Engineer: The target is the molybdopterin synthase sulfur carrier subunit from an unclassified Flavihumibacter: MNEQELQIQVFGQLTEVIGKTNINLPYTGTTGQFKTALLQAYPALANNRFVIAVDKQVLQEDGVILPGAKIALLPPFSGG

The starting antibody Fv, numbered sequentially along each chain, with H: marking heavy-chain residues, L: light-chain residues and no prefix the target's, is: VH: EVQLLESGPELVRLGASVKVSCKASGYTFDDHDTYWVKQSHGKSLEWIGYIIPEFGVTSYNQKFKGKATLTVDKSSSTAFMHLNSLTSEDSAVYYCARYFLDDDSGKIKFYWGQGTSVTVSS VL: DIVMTQAAPSVPVTPGESVSISCRSSKSLTIFGGPALLYWFLQRPGQSPQLLIYRVSNRASGVPDRFSGSGSGTAFTLRISKVEAEDVGVYYCMQGTYNPYTFGGGTKLDVK

Folding the sequences together gives this model.
């Protein structure tokens, strides 16, 4: 059984944390499942805040990810 | 080749607003973040925030929330920074910048605009 | 926010000499024992900053071999061997391990 993969574009400092500007992960159907898989594959991200965009929309809450969706990881700025 | 060309120097009155532009060329503007940096005279640099034109996404350093507003015009590949309610502490040189990593070599690059001097007078 | 400290605000140097510029962070920049996201920039008089070093010790494209970076944890050093007149300017360290990115206060290199 072959699973579809999610293609993820990475921006800013997150590219140095991950080591790439584009990555792939096995398909997950929700942003919650995606975050879990992402942190399992790239544990260093646990020390960085990031924002997830799906199909050019920044998600504020857990949502559905359809096969073929475009995902982006965006670095936020934060105060101390 | 990547170039970031900023607007010219601004002399503005206390309490007024100013808009700094940053015209990009040599890359796909819509797909890349544009950062803004402040350098007060004789002082170090501070990151203001970023914008990614394709997503309309902005993120601000907490220090600049409410002071700076970042926008883009995708048709002209130009990023803008609007500063409101200017005080003498806003007098500085403002840079736009682009940061990225090359997947093949692992090298990173920073491309900087030439800087825009903003002087706030009483 | 992470405070980056460059204790020396300026360092005079004669061409041909070597110099070291120090930078300290208020918190370790190392994650899982790997390289820190620590950068060095040079700002020559009247110019925009330019990247010299990234990830502690990697030279950016076009940066001469006389520039090298080292350090780990909270302490980092930029070394310039055989300083040239064109090396005049202010050197800034910056950390990108923690948001927001923060810069050191700068160290001016006064080349005779």
């Amino acid at each position: 059984m072959n699973e579809q993969e999610l293609q993820i574009q990475v921006f800013g400092q997150l590219t140095e944390v991950i080591g790439k500007t584009n990555i792939n992960l096995p398909y997950t159907g929700t942003t919650g499942q995606f975050k879990t898989a992402l942190l399992q594959a790239y544990p260093a991200l646990a020390n960085n805040r990031f924002v997830i965009a799906v199909d050019k929309q920044v998600l504020q809450e857990d949502g559905v990810i359809l096969p073929g969706a475009k995902i982006a990881l965006l670095p936020p700025f934060s105060g101390g | 080749e990547v170039q970031l060309l900023e607007s010219g120097p601004e002399l503005v009155r206390l309490g007024a607003s100013v808009k700094v532009s940053c015209k990009a060329s040599g890359y796909t503007f819509d797909d890349h973040d544009t950062y803004w940096v402040k350098q007060s005279h004789g002082k170090s640099l501070e990151w203001i925030g970023y914008i990614i034109p394709e997503f309309g996404v902005t993120s601000y350093n907490q220090k600049f929330k409410g002071k700076a507003t970042l926008t883009v015009d995708k048709s002209s590949s130009t990023a803008f920074m609007h500063l409101n309610s200017l005080t003498s502490e806003d007098s500085a040189v403002y840079y736009c910048a682009r940061y990225f990593l090359d997947d093949d070599s692992g090298k990173i690059k920073f491309y900087w605009g030439q800087g825009t001097s903003v002087t706030v007078s009483s | 926010d992470i405070v980056m400290t460059q204790a020396a605000p300026s360092v005079p140097v004669t061409p041909g000499e070597s110099v070291s510029i120090s930078c300290r962070s208020s918190k370790s920049l190392t994650i899982f024992g790997g390289p820190a996201l620590l950068y060095w920039f040079l700002q020559r008089p009247g110019q925009s900053p330019q990247l010299l070093i990234y990830r502690v010790s990697n030279r950016a494209s076009g940066v001469p071999d006389r520039f090298s970076g080292s350090g780990s944890g909270t302490a980092f050093t930029l070394r310039i061997s055989k300083v040239e007149a064109e090396d005049v300017g202010v050197y800034y360290c910056m950390q990108g391990t923690y948001n927001p990115y923060t810069f050191g206060g700068g160290t001016k290199l006064d080349v005779k």

Analyst: All structures and outcomes here are computed, and no experiment backs them.

Engineer: How does the mutant with H:Tyr99Asp in CDR-H3 and L:Asn99Leu in CDR-L3 fare?

Analyst: It underperforms the start badly in silico, with no reliable placement on the target. H:Tyr99 rests against Gly12 and hydrogen-bonds to Glu16, whereas L:Asn99 only grazes Gln13 and Pro76. Aspartate would probably repel Glu16, though the pairing leaves the blame uncertain. The start remains the running best.

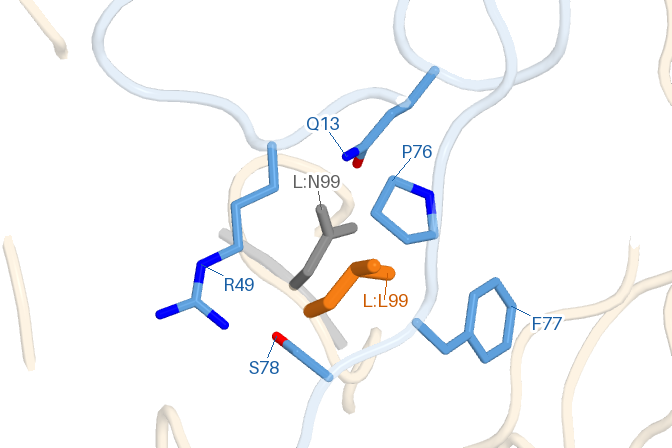
L:Asn99Leu overlaid on the earlier pose near Gln13, Pro76 and Phe77, with the old side chain gray, the new one orange and target residues blue. Each close-up shows one of several predicted models, with close polar atoms joined by dashes; the text follows the consensus of the predictions, so the two can differ.

Engineer: What about H:Phe55Asp in CDR-H2 with H:Leu101Thr in CDR-H3?

Analyst: In silico it underperforms by a wide margin, and its position is uncertain. H:Phe55 covers Phe11, Ala53, Lys56 and Ala72, while H:Leu101 lies against Thr15, Glu16 and Thr21. Both replacements are smaller and more polar, so they probably sacrifice nonpolar contact.

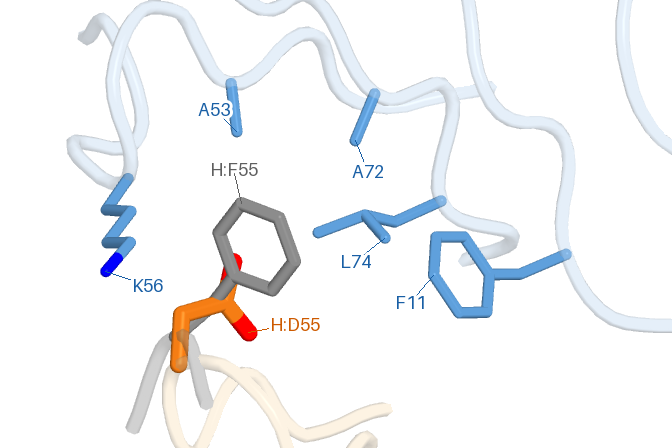
H:Phe55Asp overlaid on the earlier pose beside Phe11, Lys56 and Ala72.

Engineer: And L:Gly96Gln with L:Tyr101Phe, both in CDR-L3?

Analyst: That mutant ties with the running best in silico and is not kept. The glutamine reaches Gln13, which glycine hardly met, and phenylalanine preserves the tyrosine's contact with that residue. The backbone of H:Tyr60 also gains a hydrogen bond to Ser78. The tyrosine hydroxyl seems dispensable in this setting.

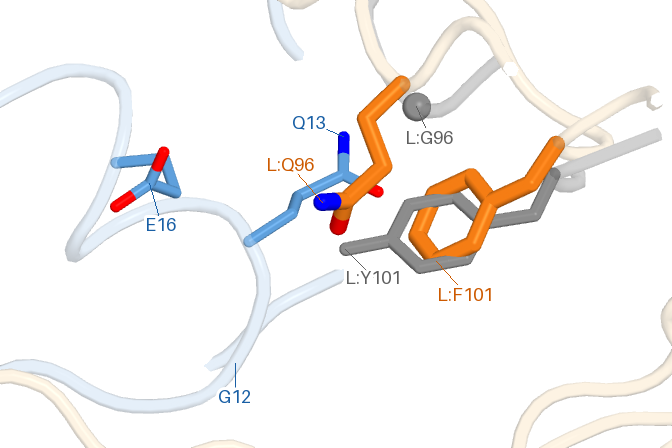
L:Tyr101Phe and L:Gly96Gln with Gly12, Gln13 and Glu16.

Engineer: What comes of H:Asp31Leu in CDR-H1 and L:Leu37His in CDR-L1?

Analyst: The pair underperforms in silico. H:Leu31 stays as marginal to Gln9 and Phe11 as the aspartate. L:Leu37 leans on Glu16, but histidine instead hydrogen-bonds to Gln13 and Asn48. The binder shifts and H:Glu54 loses its salt bridge to Lys56, so the new bonds may come at the expense of the overall fit.

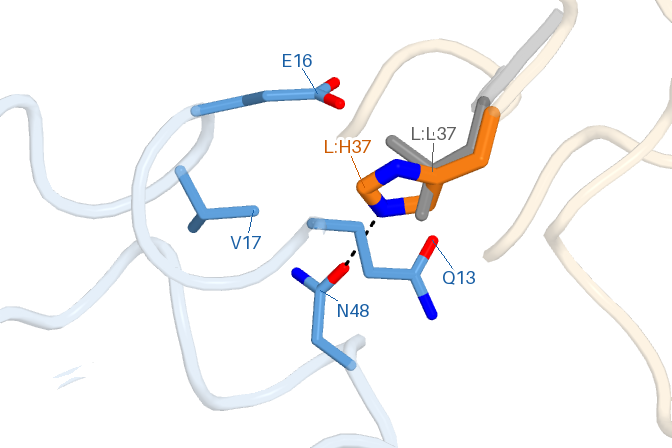
L:Leu37His near Gln13, Glu16 and Asn48, with the old binder overlaid on the new pose.

Engineer: Suppose the changes are H:Ile52Ser in CDR-H2 and L:Leu37Phe.

Analyst: Then the mutant underperforms heavily in silico and has no dependable docking position. Serine offers little to replace the hydrophobic contact of H:Ile52 with Phe11, and phenylalanine may be too bulky where L:Leu37 meets Glu16. Either could be responsible.

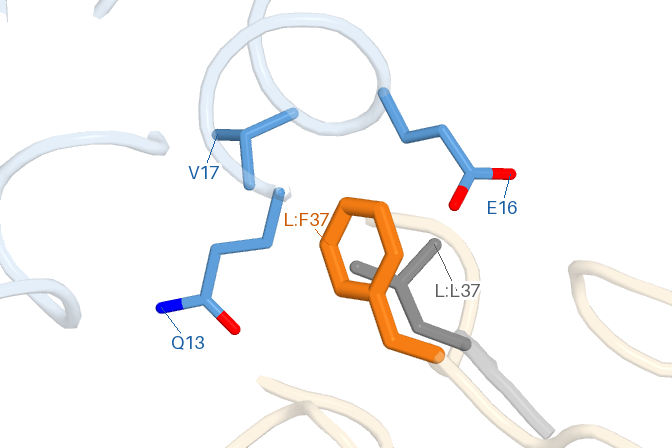
L:Leu37Phe overlaid on the earlier pose beside Gln13, Glu16 and Val17.

Engineer: How about H:Asp103Tyr in CDR-H3 together with L:Asn99Trp?

Analyst: It greatly underperforms in silico, leaving the complex poorly defined. H:Asp103 sits against Lys20 and hydrogen-bonds to both the backbone and side chain of Thr21, an arrangement tyrosine is unlikely to reproduce. Tryptophan also adds bulk at a position that had little contact, and its share is unknown.

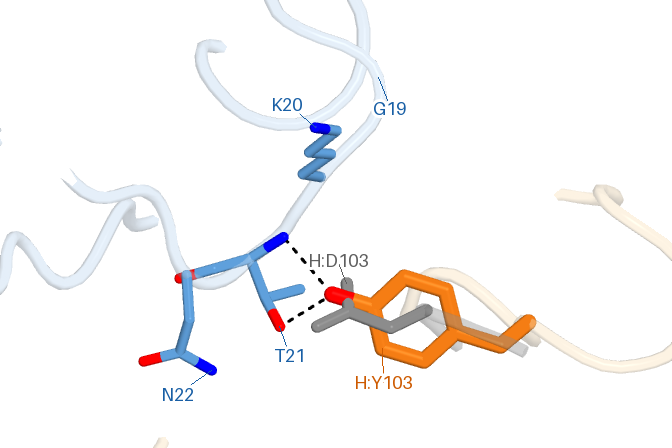
H:Asp103Tyr with Lys20, Thr21 and Asn22.

Engineer: What happens with H:Tyr99Phe and, in CDR-L1, L:Tyr39Asn?

Analyst: This mutant underperforms severely in silico, without a trustworthy binding arrangement. Both tyrosines hydrogen-bond to Glu16. Phenylalanine lacks the hydroxyl and asparagine is probably too short to reach, which suggests that the target's carboxylate needs hydrogen-bond donors around it.

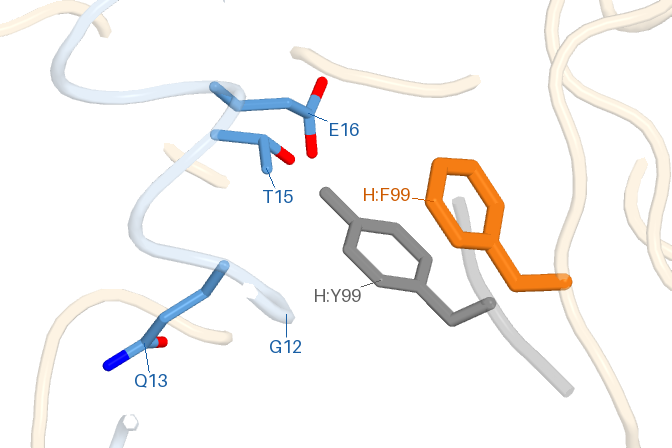
H:Tyr99Phe overlaid on the earlier pose near Gly12 and Glu16.

Engineer: Take H:Asp33His in CDR-H1 with L:Thr97Ile in CDR-L3.

Analyst: In silico, it underperforms drastically and cannot be placed with confidence. H:Asp33 only skims Phe11 and Gly12, and L:Thr97 only skims Asn48. Such faint contacts do not explain a drop this large.

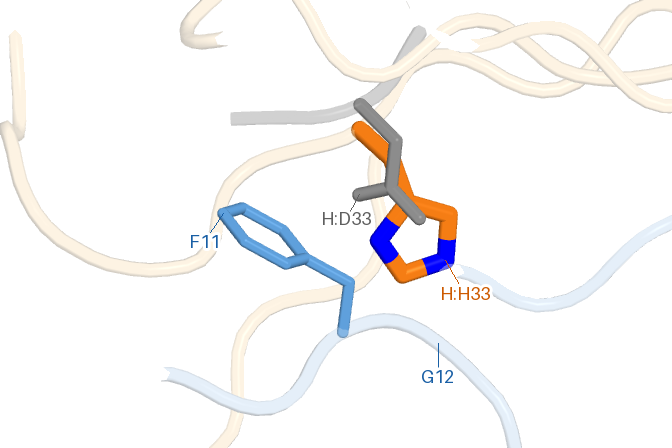
H:Asp33His overlaid on the earlier pose beside Phe11 and Gly12.

Engineer: Where do H:Leu101Glu and L:Tyr101Pro leave the design?

Analyst: It underperforms sharply in silico, with no credible pose. Glutamate brings a negative charge to where H:Leu101 touches Glu16. Proline removes the ring lying against Gln13 and constrains the CDR-L3 backbone. Both are plausible causes.

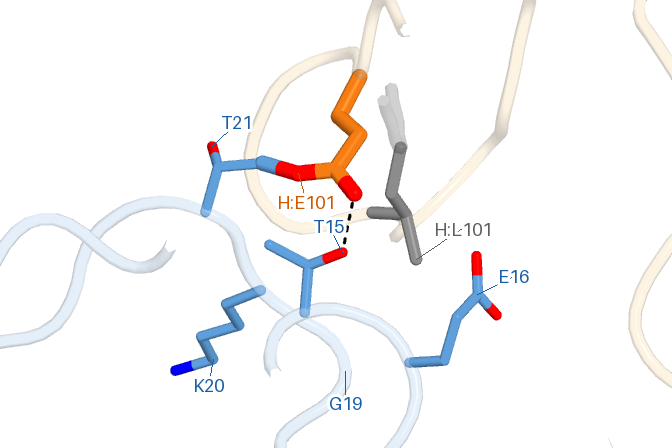
H:Leu101Glu with Thr15, Glu16 and Thr21.

Engineer: What do H:Asp33Gln and L:Gly96Asn do?

Analyst: They leave the design about level in silico, so the start is still the running best. The longer H:Gln33 hydrogen-bonds to the Gly12 backbone, L:Asn96 comes up against Gln13, and the backbone of H:Tyr60 bonds to Ser78. These added contacts bring no clear advantage.

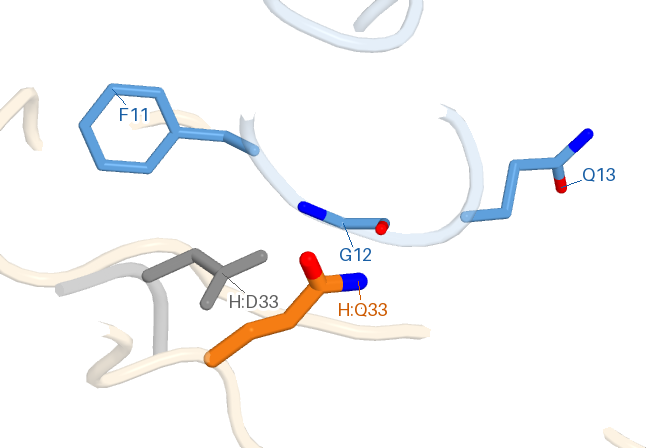
H:Asp33Gln with Phe11, Gly12 and Gln13.

Engineer: And H:Asp33Glu combined with L:Ile31Tyr in CDR-L1?

Analyst: This one outperforms the start in silico and becomes the running best, with both changes carried forward. Glutamate, one carbon longer than aspartate, settles against Phe11 and hydrogen-bonds to the Gly12 backbone. L:Tyr31 keeps the isoleucine's contact with Asn47, and L:Leu37 now meets Gln13. Since glutamine also bonded to Gly12 without a gain, that bond may not be the whole explanation.

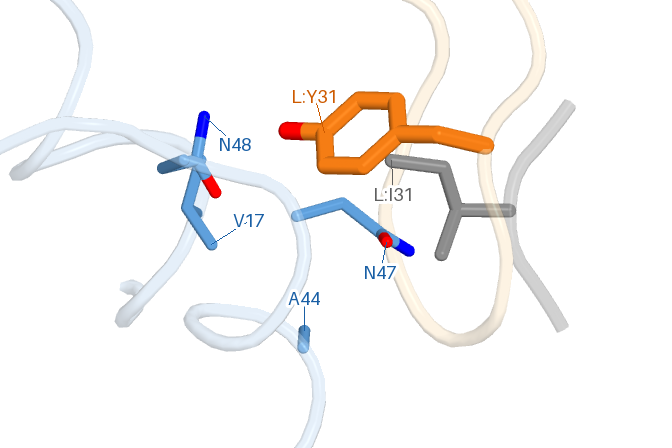
L:Ile31Tyr with Val17, Ala44 and Asn47.

Engineer: From there, what about H:Glu33Pro with L:Pro35Val in CDR-L1?

Analyst: The mutant underperforms the running best by a long way in silico. H:Pro33 still touches Phe11 but loses the bond to Gly12, and L:Val35 largely gives up the proline's contact with Val17. L:Tyr101 also loses a hydrogen bond to the Gln13 backbone. Adding one proline and removing another may reshape both loops.

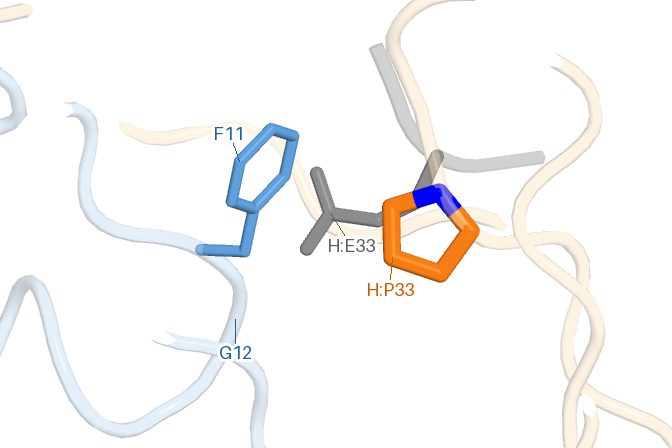
H:Glu33Pro beside Phe11 and Gly12.

Engineer: How do H:Phe55Leu and L:Tyr39Phe compare?

Analyst: Together they underperform in silico. Leucine keeps contact with Lys56 and reaches Leu74, but leaves Phe11 and Ala72. Without a hydroxyl, L:Phe39 loses its hold on Glu16. Elsewhere some hydrogen bonds form while others break, including that of H:Tyr50 to Pro75. Even conservative changes seem costly when they remove the feature that makes the contact.

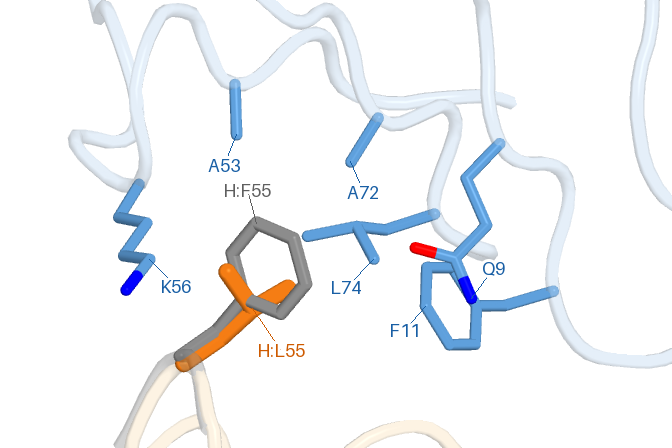
H:Phe55Leu with Phe11, Lys56, Ala72 and Leu74.

Engineer: What if H:Leu101Thr is paired with L:Asn99Trp?

Analyst: It underperforms in silico. Threonine hydrogen-bonds to Thr15 but abandons the leucine's contacts with Gly19, Lys20 and Thr21. Tryptophan spreads over Pro76, Phe77 and Ser78, at the price of the bond that L:Asn99 makes to Gln13 in the running best. L:Tyr101 loses its bond to the Gln13 backbone too. The losses apparently outweigh the gains.

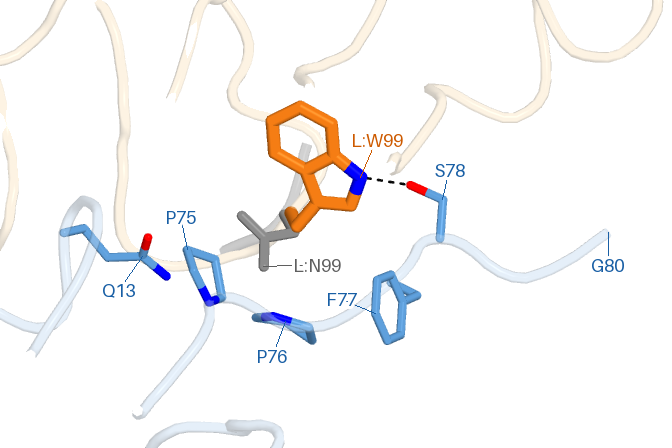
L:Asn99Trp with Gln13, Pro76, Phe77 and Ser78.

Engineer: Consider H:Glu33Asn with L:Gly33Asn in CDR-L1.

Analyst: In silico, that pair underperforms the running best. H:Asn33 appears too short to keep the glutamate's contact with Phe11 or its bond to Gly12. L:Asn33, like glycine, scarcely reaches Ala44. Contacts also fall away elsewhere, including H:Val57 with Leu74 and the bond from L:Tyr101 to the Gln13 backbone.

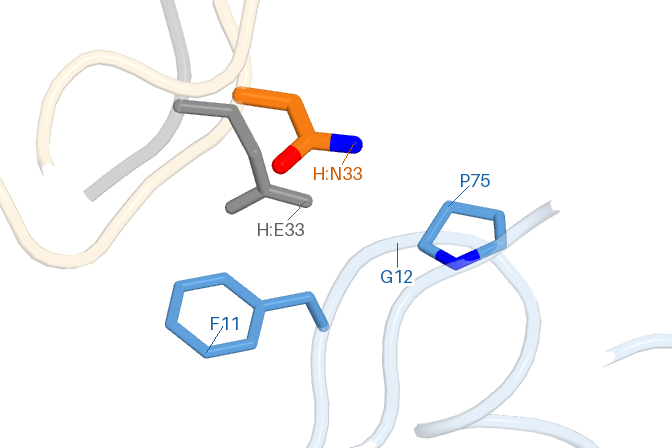
H:Glu33Asn with Phe11, Gly12 and Pro75.

Engineer: What about L:Phe32Tyr and L:Gly33Val, neighbors in CDR-L1?

Analyst: They perform on a par with the running best in silico and are not retained. Valine makes nonpolar contact with Ala44, while L:Tyr32 loses the backbone hydrogen bond that phenylalanine made to Asn47. The effects may cancel, or this edge may simply be tolerant.

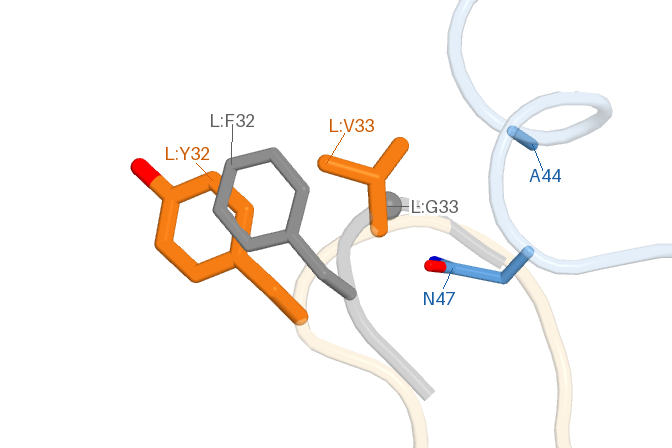
L:Gly33Val and L:Phe32Tyr with Ala44 and Asn47.

Engineer: How does H:Tyr99Arg fare alongside L:Tyr98Glu in CDR-L3?

Analyst: The mutant outperforms in silico, and both changes enter the running best. Arginine turns the tyrosine's hydrogen bond with Glu16 into a salt bridge, bonds to the Gly12 backbone and lies against Gln13. Neither residue at L:98 has a lasting target contact, so arginine is the likelier contributor, though it is not tested alone. A positively charged donor suiting Glu16 also fits the poor showing of the mutants with aspartate or phenylalanine here.

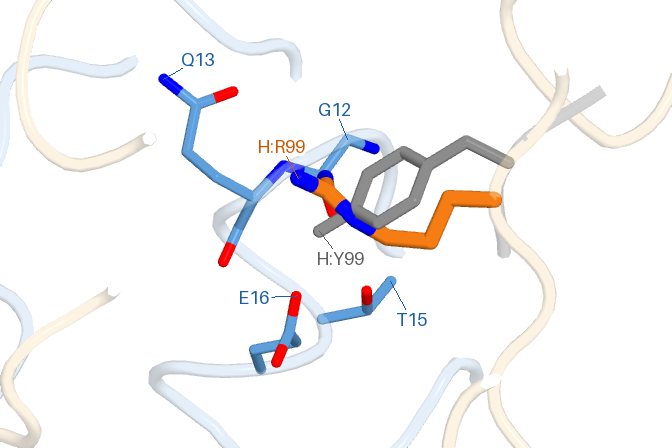
H:Tyr99Arg with Gly12, Gln13 and Glu16.

Engineer: And L:Thr97Phe with L:Asn99Leu?

Analyst: That combination outperforms the running best in silico, and both changes are kept. L:Phe97 hydrogen-bonds through its backbone to Gln13, which threonine only brushed. L:Leu99 trades the asparagine's bond to the Pro76 backbone for nonpolar contact with Pro75 and Phe77, plus backbone hydrogen bonds to Ser78. H:Tyr50 gains Phe77 and H:Phe55 gains Gln9 and Lys70, although H:Glu54 loses its salt bridge to Lys56. The same leucine appeared in the first mutant, which suggests that H:Tyr99Asp was the trouble there, though the backgrounds differ.

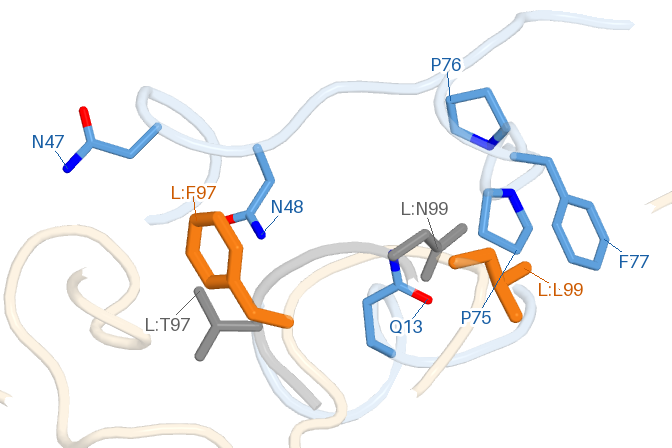
L:Asn99Leu and L:Thr97Phe with Gln13, Pro75, Pro76 and Phe77.

Engineer: Which design is best overall?

Analyst: That last mutant, which far outperforms the start in silico and has a confidently predicted interface. It carries H:Asp33Glu, H:Tyr99Arg, L:Ile31Tyr, L:Thr97Phe, L:Tyr98Glu and L:Asn99Leu, and its sequence is: VH: EVQLLESGPELVRLGASVKVSCKASGYTFDDHETYWVKQSHGKSLEWIGYIIPEFGVTSYNQKFKGKATLTVDKSSSTAFMHLNSLTSEDSAVYYCARRFLDDDSGKIKFYWGQGTSVTVSS VL: DIVMTQAAPSVPVTPGESVSISCRSSKSLTYFGGPALLYWFLQRPGQSPQLLIYRVSNRASGVPDRFSGSGSGTAFTLRISKVEAEDVGVYYCMQGFELPYTFGGGTKLDVK

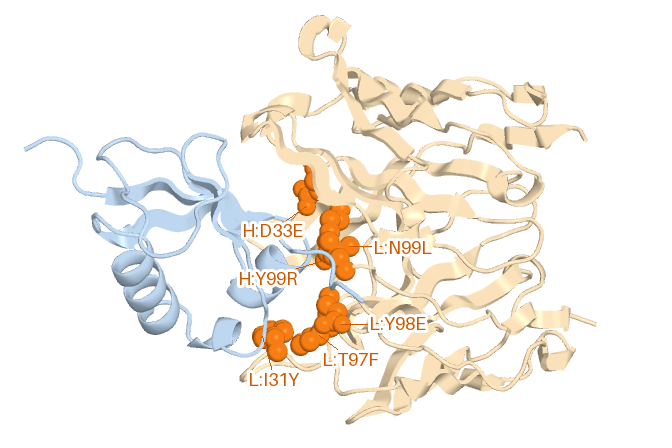
The whole final complex, with the target pale blue, the binder pale orange and side chains that differ from the start as orange spheres.

Engineer: So what does this target want from a binder?

Analyst: The predictions favor positive charge and hydrogen-bond donors around the helical Glu16, supplied by H:Arg99, L:Arg55 and L:Tyr39, with leucines at H:101 and L:37 alongside. On the strands, they favor an aromatic H:Phe55 and an aliphatic H:Ile52 over Phe11, with H:Glu33 long enough to reach the Gly12 backbone. The loop from Pro75 to Ser78 suits the nonpolar surfaces of H:Tyr50 and L:Leu99, backed by hydrogen bonds. H:Asp103 provides a small polar partner for Thr21, while a ring at L:101 and the backbone of L:Phe97 hold Gln13. At the edge, L:Tyr31 and L:Phe32 cover Ala44.

The predictions argue against acidic side chains at H:99 or H:101, removing donors from Glu16, shrinking the residues over Phe11, and proline at H:33 or L:101. Since every change comes paired with another, these preferences remain inferences, and extra contacts alone do not ensure better predicted binding.